# Tuning an antibody Fv against a sulfur carrier protein

The starting design is an antibody Fv that sits on a helical face of its target, the molybdopterin synthase sulfur carrier subunit from unclassified Halobacteriales.

Starting design: VH: EVQLVESGGGLVQPGRSLRLSCAASGFTLSKDDMHWVRQAPGKGLEWVSGIDSVAGTTGYADSVKGRFTISRDNAKNSLYLQMNSLRAEDTALYYCAKEPLDFPESDGFFDVWGQGTMVTVSS VL: DIQMTQSPSSVSASVGDRVTITCRATQGVGSWVAWYQQKPGKAPKLLIYAATNLQSGVPSRFSGSGSGTDFTLTISSLQPEDFATYYCQQDYSYPLTFGGGTKVEIK

Target: MERTEQYRGISKRLAADYLENLGGERVDPDGDRVEGDGWAADLSEASANPAGAIELSEVTVTFEGEEAVLSPLIERFDRKAIRAGG

Computed backbone of the complex, before any changes:
């Protein structure tokens, strides 16, 4: 199973840090992939500029794993992202 | 044995500053989210501030935003609350509290509290 | 901000009574609610975490239920040592917030 989510107001580095905090391990030095027990996440970052005035970071996270593993992980990650920037 | 000990409270005049400390033992403070919670005499609990274990992201109650600053010193395993421009309504017992990360079984919620340190703001 | 409205503000009950305390969030918080017990002169003690889970060392007469916006703490058979004030708390989004508290008095 694969789920792709978008997060604004956090960096790729911070997102990877949160995923490690939730039991993952970085598998590359750039922090583009984090792997945990029964799940993996790929991360990319781009500027989001919907109004053209000020650029915001947007991180795309693609989660891989079974629904029973991903649902609680994504719930916790989403909560951390809300607190960090929203 | 996990323990939190607050200090630095006292009697202070309005408009002055005070710095609270919370010394942690039995765990590494930088690995958990940490919080300050206060309780005015005879009143309920009020969350004051929190600091995220990962990036040091901070949050504040509206009543203290711009006046209080939460921080930590990992080398001393300690949490701090810098309180500036103190007001009478800041009079309270200030608790330090620990929020564990224990995914997938449980994470969040304040499982360990200190005894509190009393701050009295009065002319 | 998410407000937690707790009721009743106080209850007077006899040993053996069933006591129910409710907490309502102004926005959905999933299961990110805890219940704390506080006795006079003491720090709060965690009773229930994630809305329904009993903290280690807490008697089984305490239970929690609910999700989303409506939450309940139940004491199935009140004991003399349960004289205390009880608080709910949302731990979902900043600012974190507590309910106003429920003082339980034993007759």
């Amino acid at each position: 199973m694969e789920r792709t989510e978008q997060y604004r107001g956090i960096s790729k580095r911070l997102a990877a840090d949160y995923l490690e905090n939730l039991g993952g391990e970085r598998v590359d030095p750039d922090g583009d992939r984090v792997e945990g027990d029964g799940w993996a996440a790929d991360l990319s970052e781009a500027s989001a500029n919907p109004a053209g005035a000020i650029e915001l970071s947007e991180v795309t996270v693609t989660f891989e794993g079974e629904e029973a593993v991903l649902s609680p992980l994504i719930e916790r990650f989403d909560r951390k992202a809300i607190r960090a920037g929203g | 044995e996990v323990q939190l000990v607050e200090s630095g409270g006292g009697l202070v005049q309005p408009g002055r500053s005070l710095r609270l400390s919370c010394a942690a033992s039995g765990f590494t403070l930088s690995k958990d989210d940490m919080h300050w919670v206060r309780q005015a005499p005879g009143k309920g609990l009020e969350w004051v501030s929190g600091i995220d274990s990962v990036a040091g992201t901070t949050g504040y109650a509206d009543s203290v935003k711009g006046r209080f600053t939460i921080s930590r010193d990992n080398a001393k395993n300690s949490l701090y609350l810098q309180m500036n421009s103190l007001r009478a309504e800041d009079t309270a017992l200030y608790y330090c509290a620990k929020e564990p990360l224990d995914f997938p079984e449980s994470d969040g919620f304040f499982d360990v509290w200190g005894q509190g340190t009393m701050v009295t703001v009065s002319s | 901000d998410i407000q937690m409205t707790q009721s009743p503000s106080s209850v007077s009950a006899s040993v053996g009574d069933r006591v129910t305390i409710t907490c309502r969030a102004t926005q959905g918080v999933g299961s990110w609610v805890a219940w704390y017990q506080q006795k006079p002169g003491k720090a709060p003690k965690l009773l229930i975490y994630a809305a329904t889970n009993l903290q280690s060392g807490v008697p089984s007469r305490f239970s929690g239920s609910g999700s989303g916006t409506d939450f309940t703490l139940t004491i199935s058979s009140l004991q003399p040592e349960d004289f205390a004030t009880y608080y709910c708390q949302q731990d979902y989004s900043y600012p974190l917030t507590f309910g106003g508290g429920t003082k339980v008095e034993i007759k």

All structures and binding effects described here are computed predictions, not laboratory measurements. Binder residues carry H: for the heavy chain or L: for the light chain, and target residues have no prefix. Numbering runs sequentially along each chain.

The acidic H:Asp33, H:Asp52, H:Glu99, H:Asp107 and L:Asp91 face a basic stripe formed by Arg76, Arg79, Lys80 and Arg83. Alongside, H:Phe103 nestles against Leu22, Pro72, Leu73 and Arg76, while L:Trp32 lies across Arg76 and Arg79. Each variant is made from and compared with the baseline, the best design so far.

## Variant 1

Is the design predicted to bind worse than the baseline after H:S53N?

No, it is predicted to bind about the same. In CDR-H2, H:Ser53 only grazes Asn21, whereas the longer asparagine hydrogen-bonds to Asn21 and Lys80. These bonds may do little more than replace bonds to water. The baseline stays.

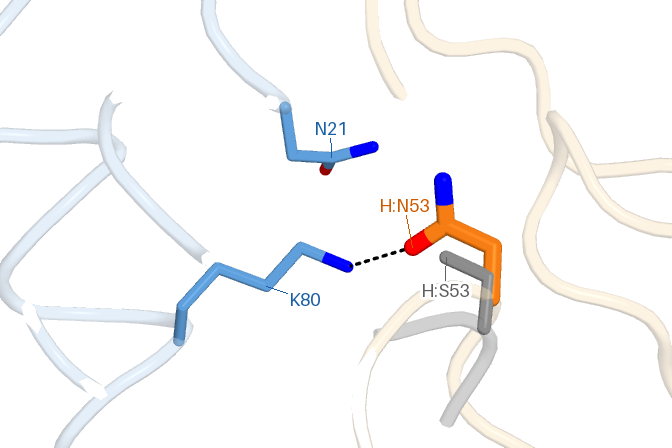
H:S53N is shown with the old side chain in gray, the new one in orange, and target residues Asn21 and Lys80 in blue. Throughout, dashed lines are the polar contacts of just the one model drawn; the text follows the consensus of the predictions, so the two can differ.

## Variant 2

What affinity change is expected from H:D52E + H:S53N + H:T57I?

An increase is expected, and this becomes the baseline. Within CDR-H2, H:Glu52 keeps the aspartate's hydrogen bond and packing with Tyr18 and its salt bridge to Lys80. H:Asn53 hydrogen-bonds to Asn21, and H:Ile57 rests on Ala84 as threonine did. Some contacts lapse, including the H:Asp33 bridge to Arg83.

Glutamate's reach or isoleucine's nonpolar surface may help, but neither can be credited separately.

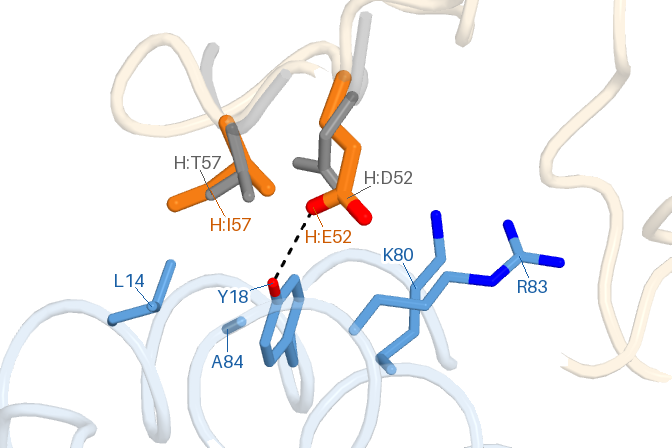
H:D52E and H:T57I are shown with target residues Leu14, Tyr18, Lys80, Arg83 and Ala84.

## Variant 3

Where does H:N53H + H:A55R + H:I57Y belong: stronger binder, weaker binder or no change?

It is predicted to be a much weaker binder and is dropped. H:His53 retains the hydrogen bond to Asn21, and H:Tyr57 keeps the Ala84 contact while bonding to the backbone of Arg83 and Ala84. Where alanine skimmed Leu14, H:Arg55 pairs with Asp17 but also presses against the positive Arg13.

That repulsion, with the loss of the H:Glu52 bridge to Lys80, may outweigh the gains.

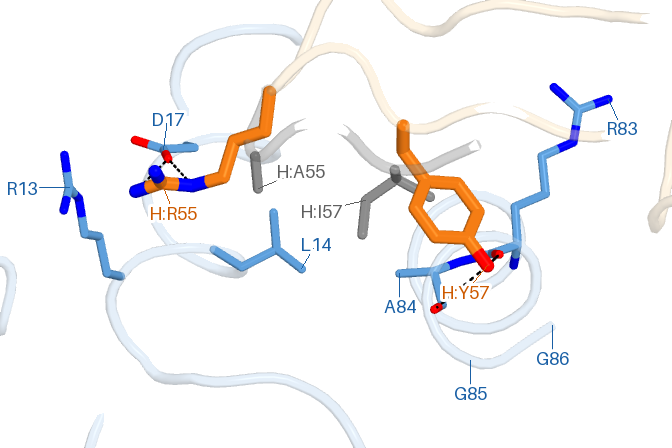
H:I57Y and H:A55R are shown with target residues including Arg13, Asp17, Arg83 and Ala84.

## Variant 4

A colleague thinks H:E52L binds more poorly than the baseline. Does the prediction agree or disagree?

It agrees: modelled binding is far weaker. Glutamate engages Tyr18 and pairs with Lys80, whereas leucine merely brushes these residues and Arg83. Although H:Asp33 and H:Glu99 gain bridges to Arg83, this site appears to need its own carboxylate. H:Glu52 stays.

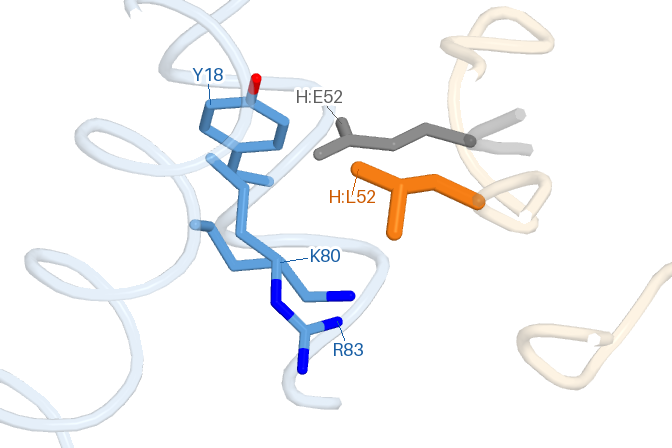
H:E52L is shown with target residues Tyr18, Lys80 and Arg83.

## Variant 5

Does H:E99Y + L:Y94R leave affinity intact?

No, predicted affinity drops sharply, and the baseline stands. There, H:Glu99 in CDR-H3 pairs with Arg79, and L:Tyr94 in CDR-L3 lies against Arg83. The variant cannot be placed reliably on the target, so its contacts are unknown. Removing an acid and adding a base beside these arginines plausibly spoils the charge match.

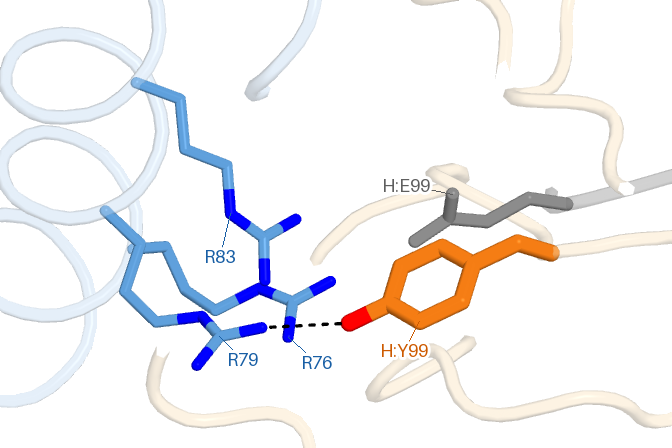
H:E99Y is shown with target residues Arg76, Arg79 and Arg83.

## Variant 6

Is the design a worse binder than the baseline after H:V54S + H:I57E + H:F103M?

Yes, it is predicted to bind far worse and is set aside. In the baseline, H:Val54 covers Leu14, Asp17 and Tyr18, H:Ile57 meets Ala84, and H:Phe103 occupies the patch around Leu22 and Leu73. No dependable binding geometry emerges for the variant. Lost nonpolar packing is a reasonable guess, though no single mutation can be blamed.

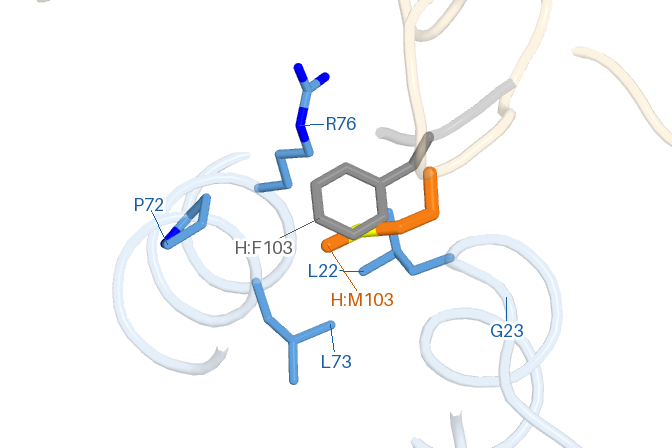
H:F103M is shown with target residues including Leu22, Pro72, Leu73 and Arg76.

## Variant 7

How is affinity expected to change with H:N53E?

It is expected to decrease, so H:Asn53 stays. Glutamate hydrogen-bonds to Asn21 as asparagine does, but the adjacent H:Glu52 loses its salt bridge to Lys80. Placing acids side by side may disturb that pairing.

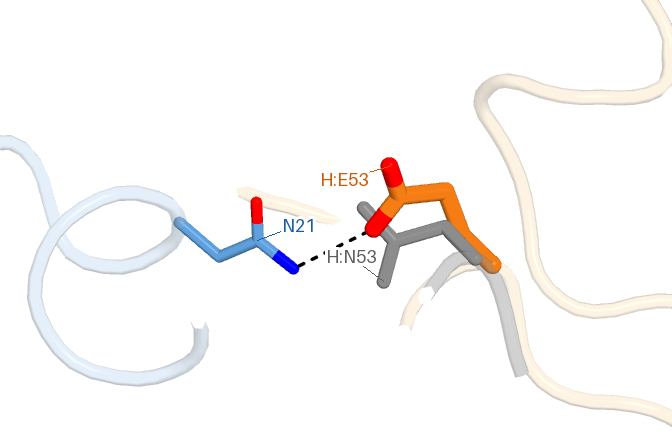
H:N53E is shown with target residue Asn21.

## Variant 8

Should H:N53H + L:Y92K be classed as stronger, weaker or unchanged?

Its predicted binding is weaker, and neither mutation is kept. H:His53 gives up the hydrogen bond to Asn21 for a glancing contact. L:Lys92 preserves the backbone hydrogen bond to Arg83 but loses tyrosine's packing against Ile82. Either loss could matter, as could the extra positive charge near the basic stripe.

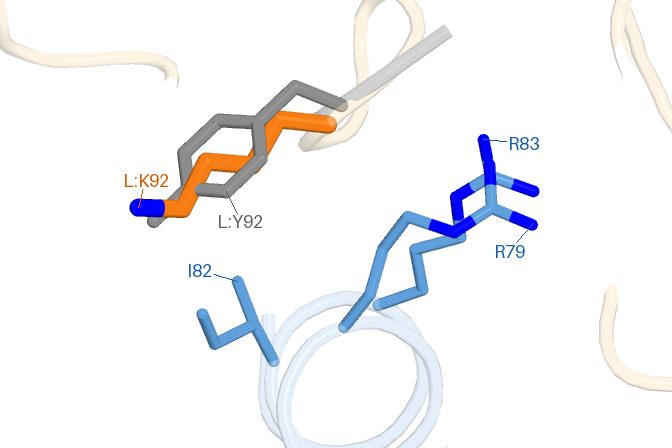
L:Y92K is shown with target residues Arg79, Ile82 and Arg83.

## Variant 9

Is it true, as a colleague suggests, that H:D33P binds more poorly than the baseline?

Yes, computed binding is much poorer, and the aspartate stays. H:Asp33 in CDR-H1 pairs with Lys80, while proline makes no lasting target contact. The hydrogen bonds from H:Glu52 to Tyr18 and from the L:Tyr92 backbone to Arg83 also vanish. Besides removing a charge, proline may reshape the loop, and new bridges to Arg83 do not compensate.

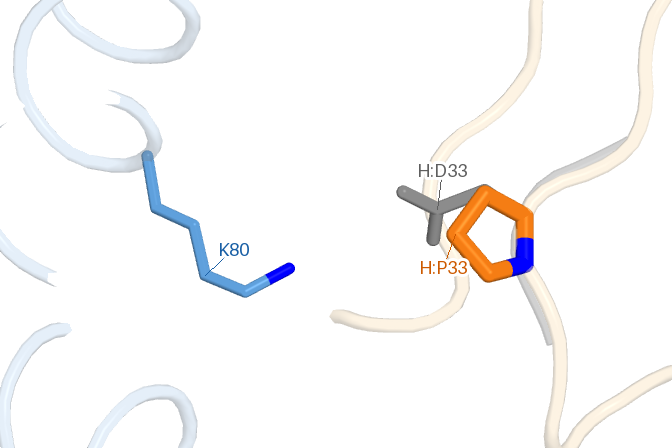
H:D33P is shown with target residue Lys80.

## Variant 10

Is affinity intact after L:D91H?

No, predicted affinity falls steeply, and the mutation is discarded. L:Asp91 in CDR-L3 holds Arg79 and Arg83 through salt bridges and backbone hydrogen bonds. With histidine, the complex is too uncertain to describe. A bulkier, mostly neutral ring probably cannot replace an acid shared by these arginines.

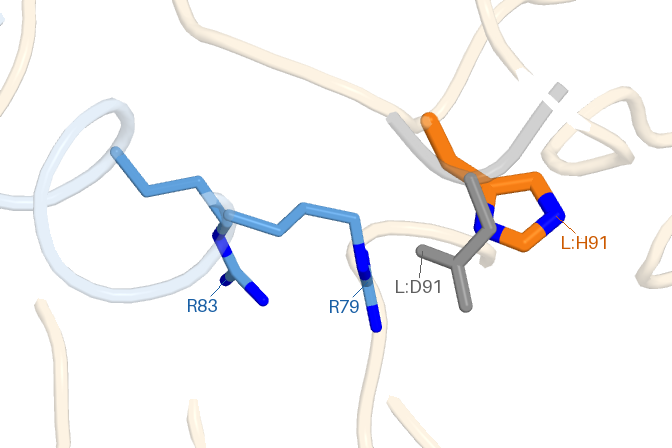
L:D91H is shown with target residues Arg79 and Arg83.

## Variant 11

Does L:G30R make the design a worse binder than the baseline?

No, it is predicted to bind better and becomes the baseline. L:Gly30 in CDR-L1 has no persistent target contact, whereas arginine reaches Asp78 and forms a salt bridge. H:Asp33, H:Glu52 and H:Glu99 also gain bridges to Arg83, although some packing against Arg76 and the L:Asp91 backbone bond to Arg79 are lost.

A positive charge probably suits this spot because it finds an acid beside the basic stripe.

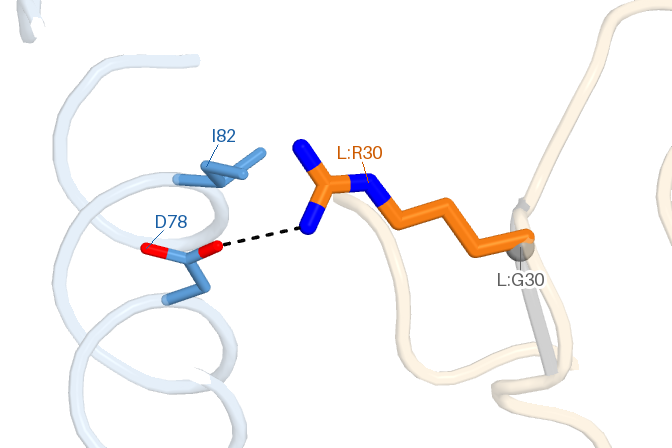
L:G30R is shown with target residues Asp78 and Ile82, with the old binder laid onto the new pose.

## Variant 12

What is the expected affinity change for H:S106R + L:S93L?

An increase is expected, and both mutations join the baseline. H:Ser106 in CDR-H3 makes a backbone hydrogen bond to Arg76, while its replacement finds no steady target partner. L:Ser93 hardly reaches Arg83, but leucine settles against Ile82. Packing is gained at Tyr18, Glu75 and Arg76 as the heavy chain's bridges to Arg83 lapse.

The nonpolar contact with Ile82 is an appealing explanation, but neither mutation is tested alone.

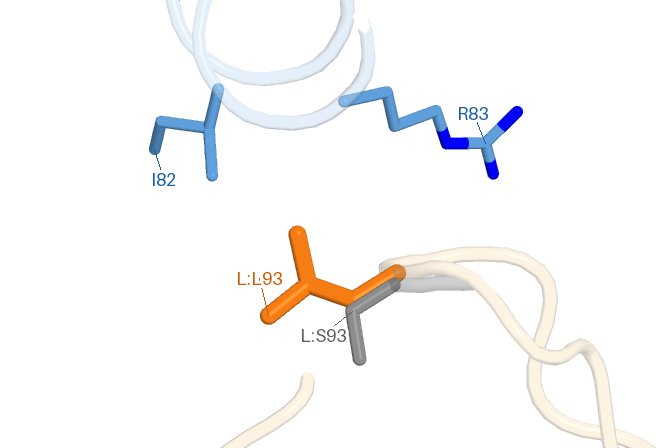
L:S93L is shown with target residues Ile82 and Arg83, with the old binder laid onto the new pose.

## Variant 13

Which bin fits H:I57F + L:W32S + L:Y92P: stronger, weaker or no change?

Predicted binding is weaker by a wide margin, so the baseline holds. H:Ile57 by now rests on Leu14, and phenylalanine touches Ala84 as well. However, L:Ser32 loses tryptophan's hydrogen bond to Glu75 and its packing across Arg76 and Arg79. L:Pro92 loses tyrosine's packing on Arg79 and backbone bond to Arg83. Stripping aromatic surfaces from these arginines likely outweighs any heavy-chain gain.

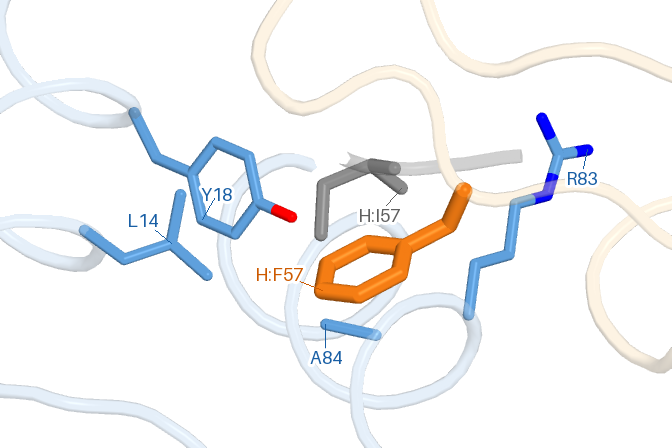
H:I57F is shown with target residues Leu14, Tyr18, Arg83 and Ala84.

## Variant 14

Does the prediction support or contradict a colleague's view that H:D107I + L:L93S binds more poorly?

It supports that view: modelled binding is weaker, and the baseline remains. H:Ile107 touches Arg76 but cannot reproduce the aspartate's salt bridge. L:Ser93 surrenders leucine's contact with Ile82 and only skims Arg83. A charge pair and a nonpolar contact disappear together, so their costs cannot be separated.

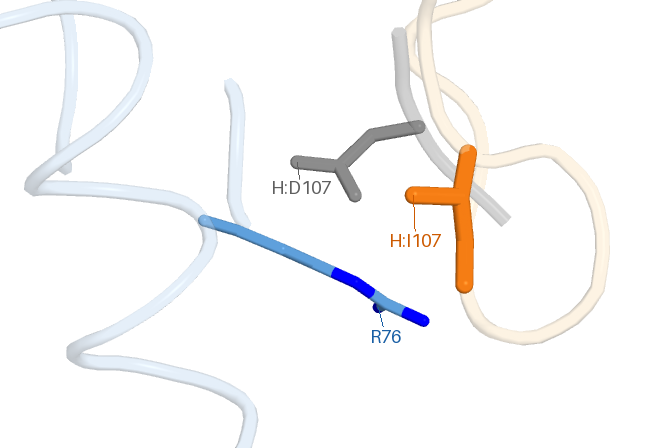
H:D107I is shown with target residue Arg76, with the old binder laid onto the new pose.

## Variant 15

Does H:D33I + H:F103Y preserve affinity?

No, predicted affinity drops, and the pair is not kept. H:Ile33 lies against Lys80 without the former salt bridge. H:Tyr103 retains contact with Leu22, Leu73 and Arg76 but loses Pro72. Nearby acids change partners, with H:Glu52 leaving Lys80 and H:Glu99 leaving Arg79. The missing charge, a hydroxyl on a nonpolar patch, or both may be responsible.

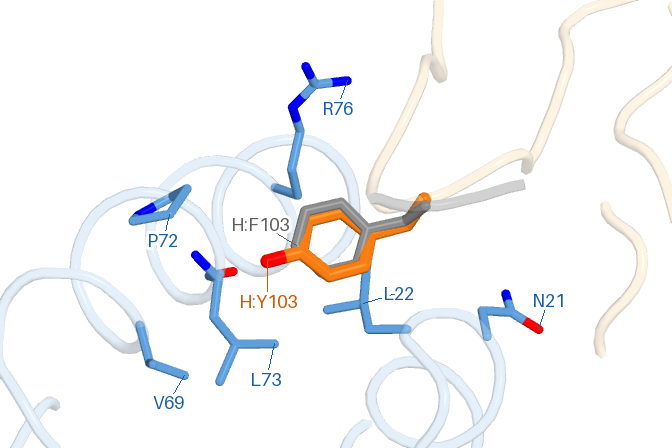
H:F103Y is shown with target residues including Leu22, Pro72, Leu73 and Arg76.

## What this target wants

The best design is variant 12, which is predicted to bind far better than the start and has a confidently modelled interface. It carries H:D52E + H:S53N + H:T57I + H:S106R + L:G30R + L:S93L.

Final design: VH: EVQLVESGGGLVQPGRSLRLSCAASGFTLSKDDMHWVRQAPGKGLEWVSGIENVAGITGYADSVKGRFTISRDNAKNSLYLQMNSLRAEDTALYYCAKEPLDFPERDGFFDVWGQGTMVTVSS VL: DIQMTQSPSSVSASVGDRVTITCRATQGVRSWVAWYQQKPGKAPKLLIYAATNLQSGVPSRFSGSGSGTDFTLTISSLQPEDFATYYCQQDYLYPLTFGGGTKVEIK

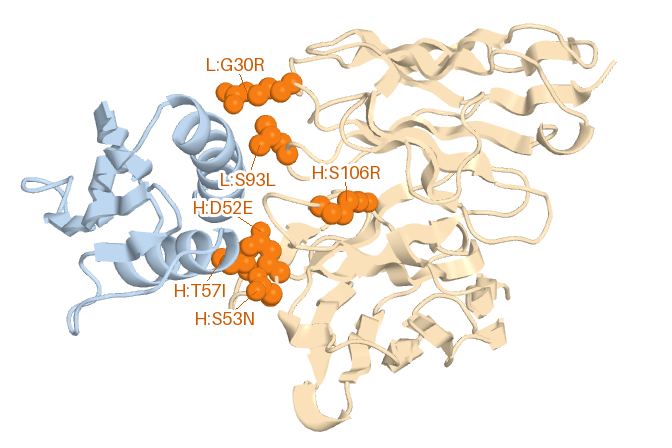
The final complex is shown with the target in pale blue, the binder in pale orange, and side chains that differ from the start as orange spheres.

The predictions favor acids facing the basic stripe. Single mutations make the clearest case for H:Asp33 and H:Glu52 at Lys80, and for L:Asp91 at Arg79 and Arg83. Combined mutations suggest the same for H:Glu99 at Arg79 and H:Asp107 at Arg76.

Around these charges, they appear to favor nonpolar and aromatic side chains, again on evidence from combinations. H:Val54 and H:Ile57 sit by Leu14, H:Phe103 covers Leu22 and Leu73, and L:Leu93 meets Ile82, while L:Trp32, L:Tyr92 and L:Tyr94 lie against the arginines.

At the edges, they prefer neutral H:Asn53 to glutamate, and L:Arg30 to glycine. That arginine first pairs with Asp78 but rests against Glu75 in the final design.

The predictions disfavor removing the central acids, trading interface aromatics for small residues, and probably placing positive charge directly against target arginines. Extra contacts alone are a poor guide, since new salt bridges to Arg83 appear in variants predicted to be stronger and weaker alike.